A binder for this site on a RimI-like acetylase from Alphaproteobacteria must cover aromatic and aliphatic side chains interspersed with charged and polar ones. Burying nonpolar surface generally pays, but burying a polar group without a partner costs. All structures and outcomes here are computed by a model, with nothing measured.

Target: MTLKSATPIPALTHAASLGISLREMTARDMQFLAQVYRSTREEELALTPWNEDQKHAFISMQFRAQHEHYQAHYPDALWLIIQRSGEAIGRLYLERWQSEHRIIDIALLPAHRGAGIGGAILRDLTDEASAANKAVGIHVEKANPAMALYHRLGFVTVEDKGVYDLLRRSTDAKAIR

Starting binder: MKEEELEKFLEIIKKQLIRFYEFLMHIDPNDSSDEEIEKIFENLEEMLEFLEKMYEEYKKKLK

Computed backbone of the complex, before any changes:
């Protein structure tokens, strides 16, 4: 592709205070993104009797399927790398729609979870959407330990999708302390 | 032989795969197209074949 979407990368304020920045994904990031994906599946992999080559093969197939599907399904999305002090630590995929900003995926490597980074990024994203008079939507696994964070930020469940819930933060919602 | 434990692990992984591909088929704002669904099924079949192969190879080593 010669041109990416003309939409701007989100500006960070809360997250910037923690040394967080965003940049566009490039082909050079594929190995890193596979690592981020694997980190979200590590508990399941640990239950298998597989060696590392087998685990790698399994996860690589699954990551490729997700990546290709996201690219096909969301052709106008921003595919961003989350950085901390210039080092890649996660991914943020989002697409700005007419009435809603959709967070397609947000994930941090395990070493960078639990330090308020995800919440700071989410606050920046919800602030931007509110300023544009738009909601924010995201699918979240029901068992995701970050579910309480989404609720504190004003997201509510709007649809049961089986193992996932569709969460949405309306334009007039306020963070719950 | 600890075949029961292996089968429990495979059940967990199969459920995770089904969850994963089910989600991909039904992503908002539009459901996946017929072409996207066909590709998802192809990928799921490949993954299930991989799992069956790994199960049979491991089962042979237990015997």
């Amino acid at each position: 592709m010669t041109l990416k979407s003309a939409t701007p990368i989100p500006a960070l304020t809360h997250a910037a205070s923690l040394g967080i920045s965003l940049r566009e994904m490039t082909a050079r990031d594929m190995q890193f993104l596979a690592q981020v994906y694997r980190s979200t599946r590590e508990e399941e992999l640990a239950l298998t009797p597989w060696n590392e080559d087998q685990k790698h093969a399994f996860i690589s197939m699954q990551f490729r399927a997700q990546h290709e599907h996201y690219q096909a399904h969301y052709p106008d999305a921003l595919w961003l790398i989350i950085q901390r002090s210039g080092e890649a630590i996660g991914r943020l995929y989002l697409e700005r729609w007419q009435s809603e900003h959709r967070i397609i995926d947000i994930a941090l490597l395990p070493a960078h979870r639990g330090a308020g980074i995800g919440g700071a990024i989410l606050r920046d994203l919800t602030d931007e959407a509110s300023a544009a008079n738009k909601a924010v939507g995201i699918h979240v696994e029901k068992a995701n330990p970050a579910m309480a964070l989404y609720h504190r930020l004003g997201f509510v469940t709007v649809e049961d999708k089986g193992v996932y819930d569709l969460l949405r933060r309306s334009t007039d919602a306020k963070a719950i302390r | 032989m600890k075949e029961e434990e292996l089968e429990k692990f495979l059940e967990i992984i199969k459920k995770q795969l089904i969850r994963f591909y089910e989600f991909l088929m039904h992503i908002d704002p539009n459901d996946s197209s017929d072409e996207e669904i066909e590709k998802i099924f192809e990928n799921l079949e490949e993954m299930l074949e991989f799992l069956e192969k790994m199960y049979e190879e491991y089962k042979k080593k237990l015997k």

The binder is two helices joined by a loop. Each mutant is compared with the parent, the best design up to that point.

## Mutant 1

The binder bearing Arg19Glu/Phe50Trp is predicted to stick to the target about as well as the parent. Position 19, in the first helix, loses a salt bridge to target Glu141 but escapes the like charge of target Arg41. In the second helix, the larger ring keeps phenylalanine's contacts with target Trp50, Ala57, Phe58 and Met61 and adds Gln54. Gains and losses may cancel, and the parent stays.

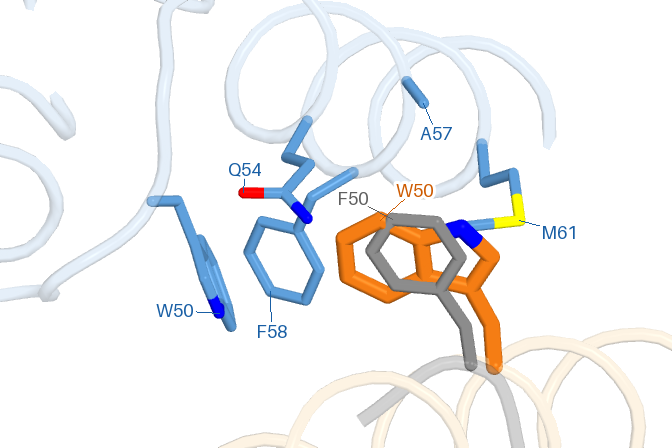
Phe50Trp beside target Trp50, Gln54, Ala57, Phe58 and Met61, with the old side chain gray, the new one orange and the target's residues blue. The close-ups each come from a single predicted structure, whose polar contacts are dashed; the description keeps to bonds found in a majority of the models.

## Mutant 2

Once Phe9Met/Glu36Lys/Phe50Tyr/Met54Gln is made, the predicted interaction is severely undermined. In the parent, Phe9 rests on target Pro49, Glu36 hydrogen-bonds to target His73, and Phe50 and Met54 both meet target Trp50. Added polarity may suit that greasy patch poorly, but the model cannot place this mutant reliably.

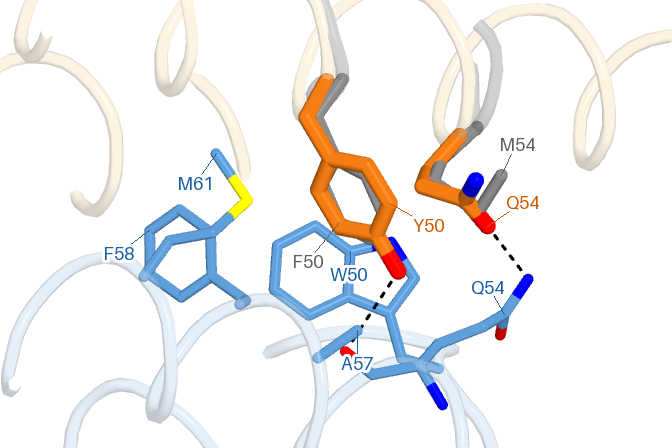
Phe50Tyr and Met54Gln with target Trp50, Gln54, Ala57, Phe58 and Met61.

## Mutant 3

Between the parent and Ile13Leu/Ser32Pro/Met47Phe/Phe50Trp, the better predicted binder is the parent. Its Ile13, Met47 and Phe50 converge on target Phe58, while Ser32 in the loop only grazes the target. Reshaping these neighbours together could crowd them, although the mutant's position is too uncertain to tell.

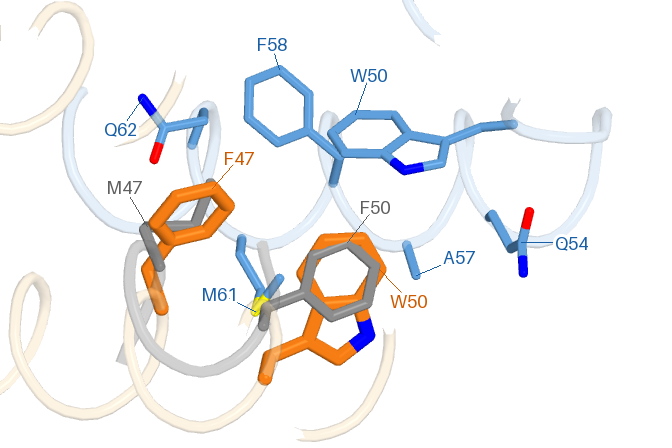
Phe50Trp and Met47Phe with target Trp50, Phe58, Met61 and Gln62.

## Mutant 4

With Phe50Leu/Glu57Ser, the complex is predicted to form less readily, and no dependable arrangement emerges. The parent's Glu57 only brushes target Gln54, whereas its Phe50 covers a broad nonpolar patch. The smaller leucine is therefore the likelier cause.

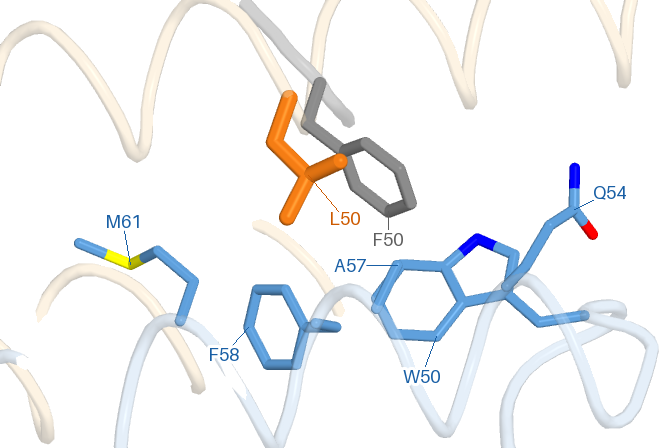
Phe50Leu with target Trp50, Ala57, Phe58 and Met61.

## Mutant 5

The binder bearing Glu22Asp/Glu36Gln is expected to stick better than the parent. Glu22, in the first helix, had no lasting contact. The shorter aspartate nestles against target Gly162, Val163 and Tyr164 and hydrogen-bonds to the Val163 backbone, plausibly because it holds its carboxylate with less freedom. In the second helix, Gln36 trades glutamate's hydrogen bond to target His73 for one to the target Ala72 backbone. Although binder Arg19 loses its salt bridge to target Glu141, this mutant becomes the parent.

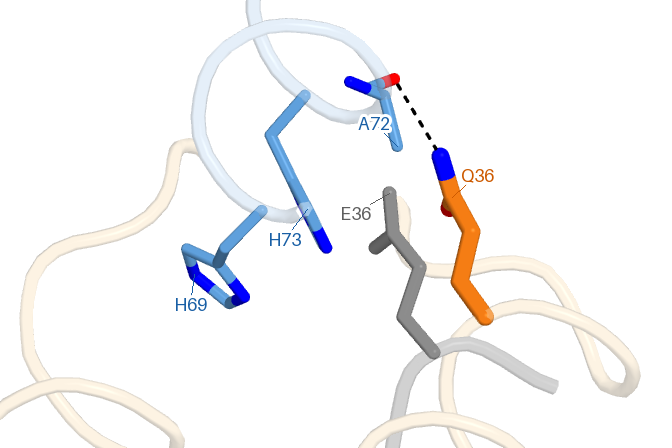
Glu36Gln with target His69, Ala72 and His73.

## Mutant 6

Once Phe9Lys/Glu46Asp is made, the modelled interaction is weakened. Phe9 lay against target Pro49 and Trp50; lysine moves to target Leu47, and the binder shifts. Asp46, in the second helix, loses glutamate's salt bridge to target Arg64 and scarcely reaches target Met61. Either the missing ring or the shorter acid could be responsible.

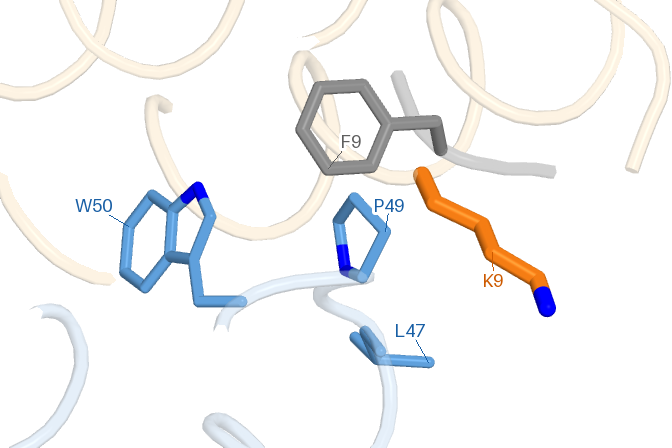
Phe9Lys with target Leu47, Pro49 and Trp50.

## Mutant 7

Of the parent and Phe20Met/Asp28Val, the mutant is the better predicted binder by far. Met20, in the first helix, keeps phenylalanine's contact with target Gln62 but leaves Ala65. In the loop, Val28 gives up aspartate's hydrogen bond to target His73 and its contact with His69, yet still leans on His73. Binder Ile27 gains a backbone hydrogen bond to target His69. Removing a partly buried charge may help, as may methionine's flexibility. Both swaps are carried forward.

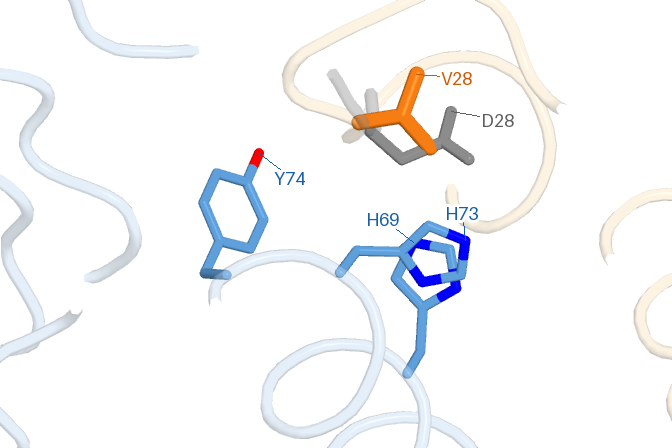
Asp28Val with target His69, His73 and Tyr74.

## Mutant 8

With Phe23Met/Leu24Gln/Ile27Gly/Phe50Tyr, the complex is predicted to form much less readily. Phe23, in the first helix, touched target Gln66, His69, Tyr70 and Tyr164; methionine loses His69 and Tyr70. Gly27 forfeits most of isoleucine's packing on target His139 and Tyr164. Gln24 and Tyr50 add hydrogen bonds, to target His69 and Gln54 respectively, but these apparently cannot repay the lost packing.

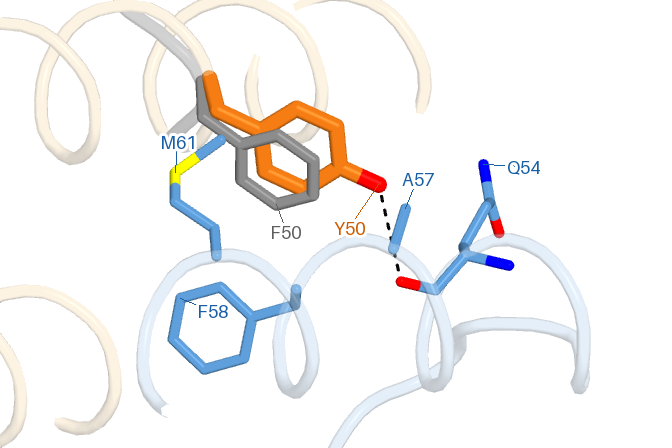
Phe50Tyr with target Gln54, Ala57, Phe58 and Met61.

## Mutant 9

The binder bearing Arg19Gln/Phe23His/Ile27Tyr/Glu46Leu is predicted to stick far worse than the parent, and its placement is unresolved. Glutamine cannot reproduce the salt bridge Arg19 now makes to target Glu44. Histidine brings polarity where Phe23 met target rings, tyrosine adds bulk at 27, and leucine replaces an acid beside target Met61. The causes cannot be separated.

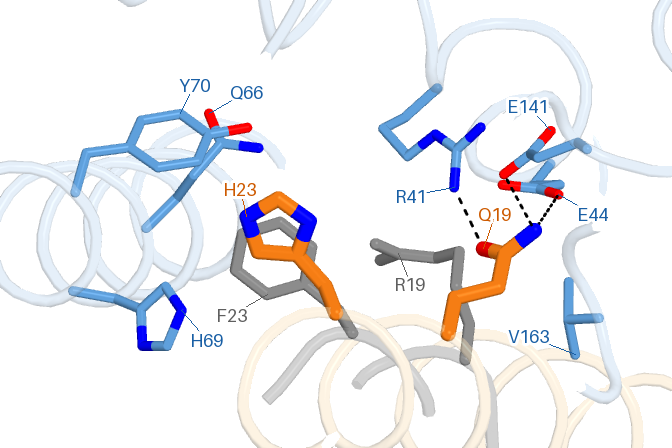
Arg19Gln and Phe23His with target Arg41, Glu44, His69, Tyr70 and Val163.

## Mutant 10

Once Leu51Trp/Met54Tyr is made, the computed interaction is greatly weakened. The new rings in the second helix keep the old partners, target Trp50 and Phe58 for position 51 and target Trp50 and Gln54 for position 54. Elsewhere, binder Met47 leaves target Phe58, and binder Pro29 leaves target Tyr74 and Trp97. The extra bulk may disturb how the whole binder sits.

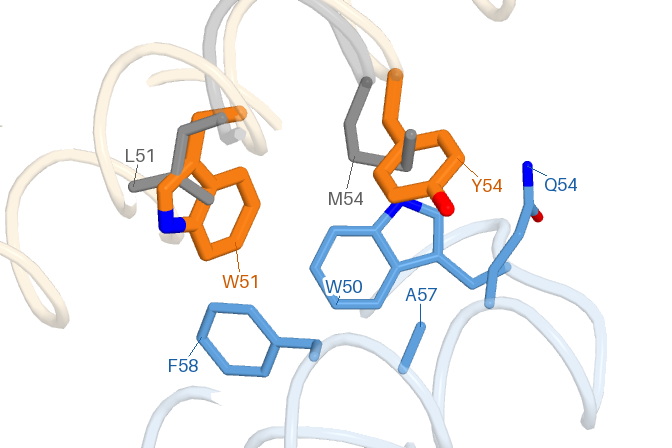
Met54Tyr and Leu51Trp with target Trp50, Gln54, Ala57 and Phe58.

## Mutant 11

Between the parent and Ile18Lys/Ile27Leu, neither is clearly the better predicted binder, so the parent stays. Position 18, in the first helix, only skims target Val163 either way. Leu27 preserves isoleucine's packing on target His139 and Tyr164 and the backbone bond to His69, suggesting some latitude in aliphatic shape.

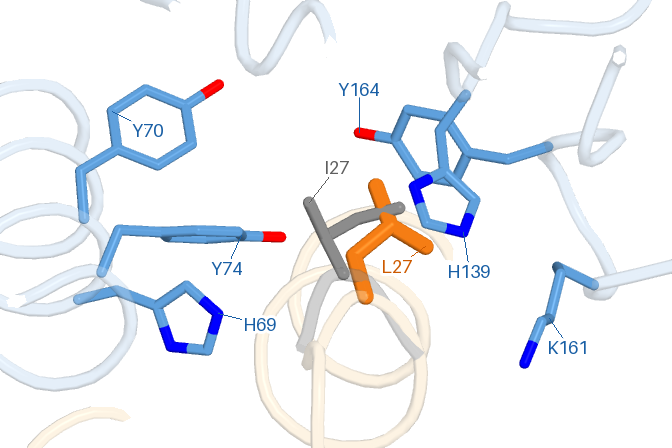
Ile27Leu with target His69, His139 and Tyr164.

## Mutant 12

With Gln16Lys/Phe50Leu, the complex is expected to form far less readily. The parent's Gln16, in the first helix, hydrogen-bonds to target Glu44 and lies against target Phe58. Lysine might pair with that acid, but would bring charge beside a ring that leucine probably covers less well. With no trustworthy model of the complex, this remains conjecture.

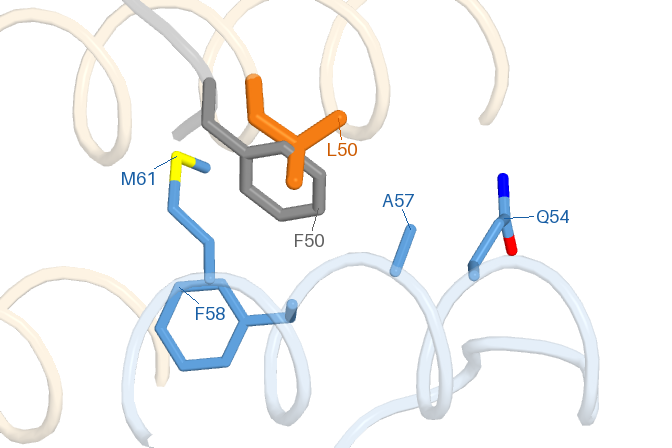
Phe50Leu with target Gln54, Ala57, Phe58 and Met61.

## Mutant 13

The binder bearing Gln16Asn/Asp22Glu is predicted to stick much worse than the parent. The shorter Asn16 hydrogen-bonds to target Gln62 instead of Glu44. The longer Glu22 keeps the bond to the target Val163 backbone but loses Gly162 and Tyr164. Both swaps conserve chemistry, so side-chain length seems to matter at one or both positions.

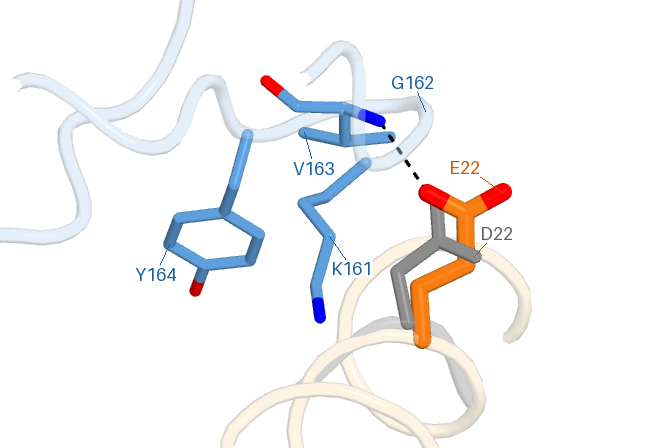
Asp22Glu with target Lys161, Gly162, Val163 and Tyr164.

## Mutant 14

Once Phe23Leu/Met54Asp is made, the predicted interaction is badly undermined, and the binder finds no convincing placement. Leucine removes the ring that met target His69, Tyr70 and Tyr164, while aspartate puts a charge where methionine touched target Trp50. Either could be costly.

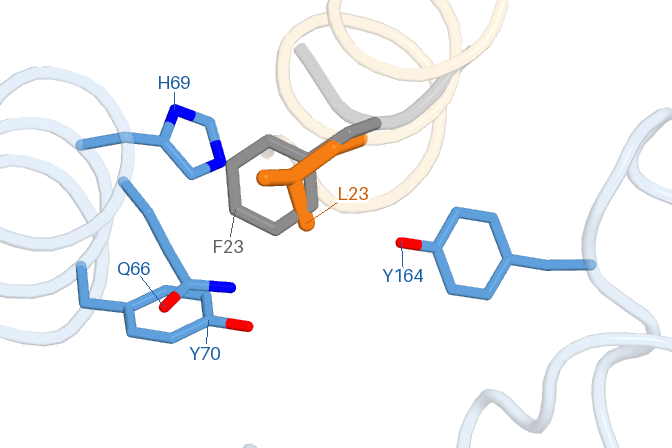
Phe23Leu with target Gln66, His69, Tyr70 and Tyr164.

## Mutant 15

Of the parent and Ile12Leu/Val28Glu, the parent is the far better predicted binder. Position 12, in the first helix, still touches target Leu47 and Thr48, and position 28 still touches target His73, so the contacts do not explain the drop. An unfavorable acid at 28 would fit mutant 7, though neither comparison isolates it.

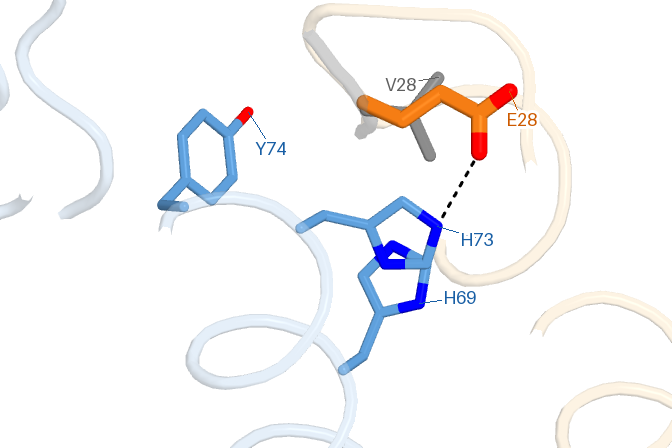
Val28Glu with target His69, His73 and Tyr74.

## Mutant 16

With Lys15Phe/His26Lys/Ile27Val/Phe50Trp, the complex is predicted to form more readily, and this mutant becomes the parent. Phe15 grazes target Glu44 and Val163, where lysine had no stable contact. Lys26 keeps histidine's contact with target Lys161 and adds a backbone hydrogen bond, while Val27 retains isoleucine's partners. Binder Trp50 extends the parent's packing to target Trp50 and Gln54. That broader coverage may help, but the same swap appeared in mutants 1 and 3 without a net gain.

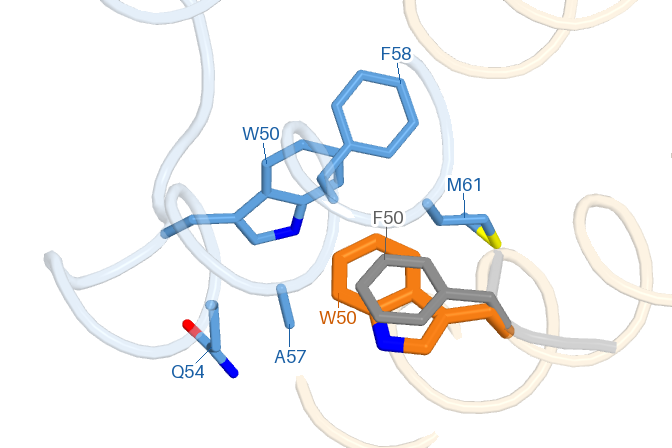
Phe50Trp with target Trp50, Gln54, Ala57, Phe58 and Met61.

## What the target wants

Mutant 16 is the best design overall, with a confidently modelled interface and far better predicted binding than the start. It carries Lys15Phe/Phe20Met/Glu22Asp/His26Lys/Ile27Val/Asp28Val/Glu36Gln/Phe50Trp.

Final binder: MKEEELEKFLEIIKFQLIRMYDFLMKVVPNDSSDEQIEKIFENLEEMLEWLEKMYEEYKKKLK

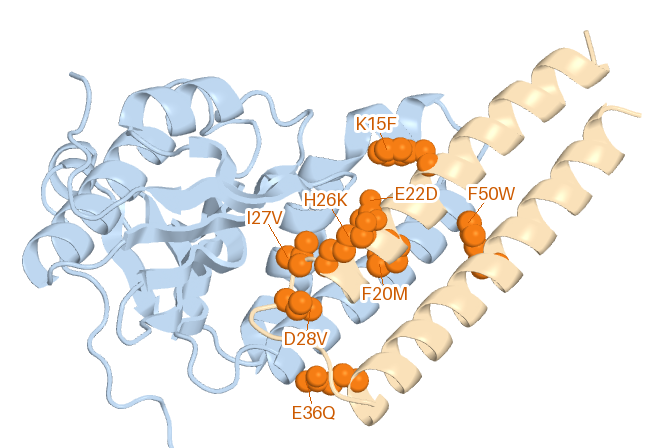
The final complex, with the target pale blue, the binder pale orange and side chains that differ from the start as orange spheres.

Every swap was tested in company, so these preferences are inferences. The predictions favor nonpolar coverage of two regions. Around target Pro49, Trp50, Phe58 and Met61, they favor binder Phe9, Met47, Leu51 and Met54, with tryptophan or phenylalanine at 50. Around target His69, Tyr70, His73, His139 and Tyr164, they favor binder Phe23, an aliphatic residue at 27 and valine at 28, with Met20 nearby on target Gln62.

Among polar contacts, they favor binder Gln16 reaching target Glu44, Asp22 at the target Val163 backbone, Gln36 beside target His73 and Glu46 near target Arg64. They weigh against losing the ring at binder position 9 or 23, leucine or tyrosine at 50, an acid at 28, added bulk at 51 and 54 together, and polar replacements for Met54.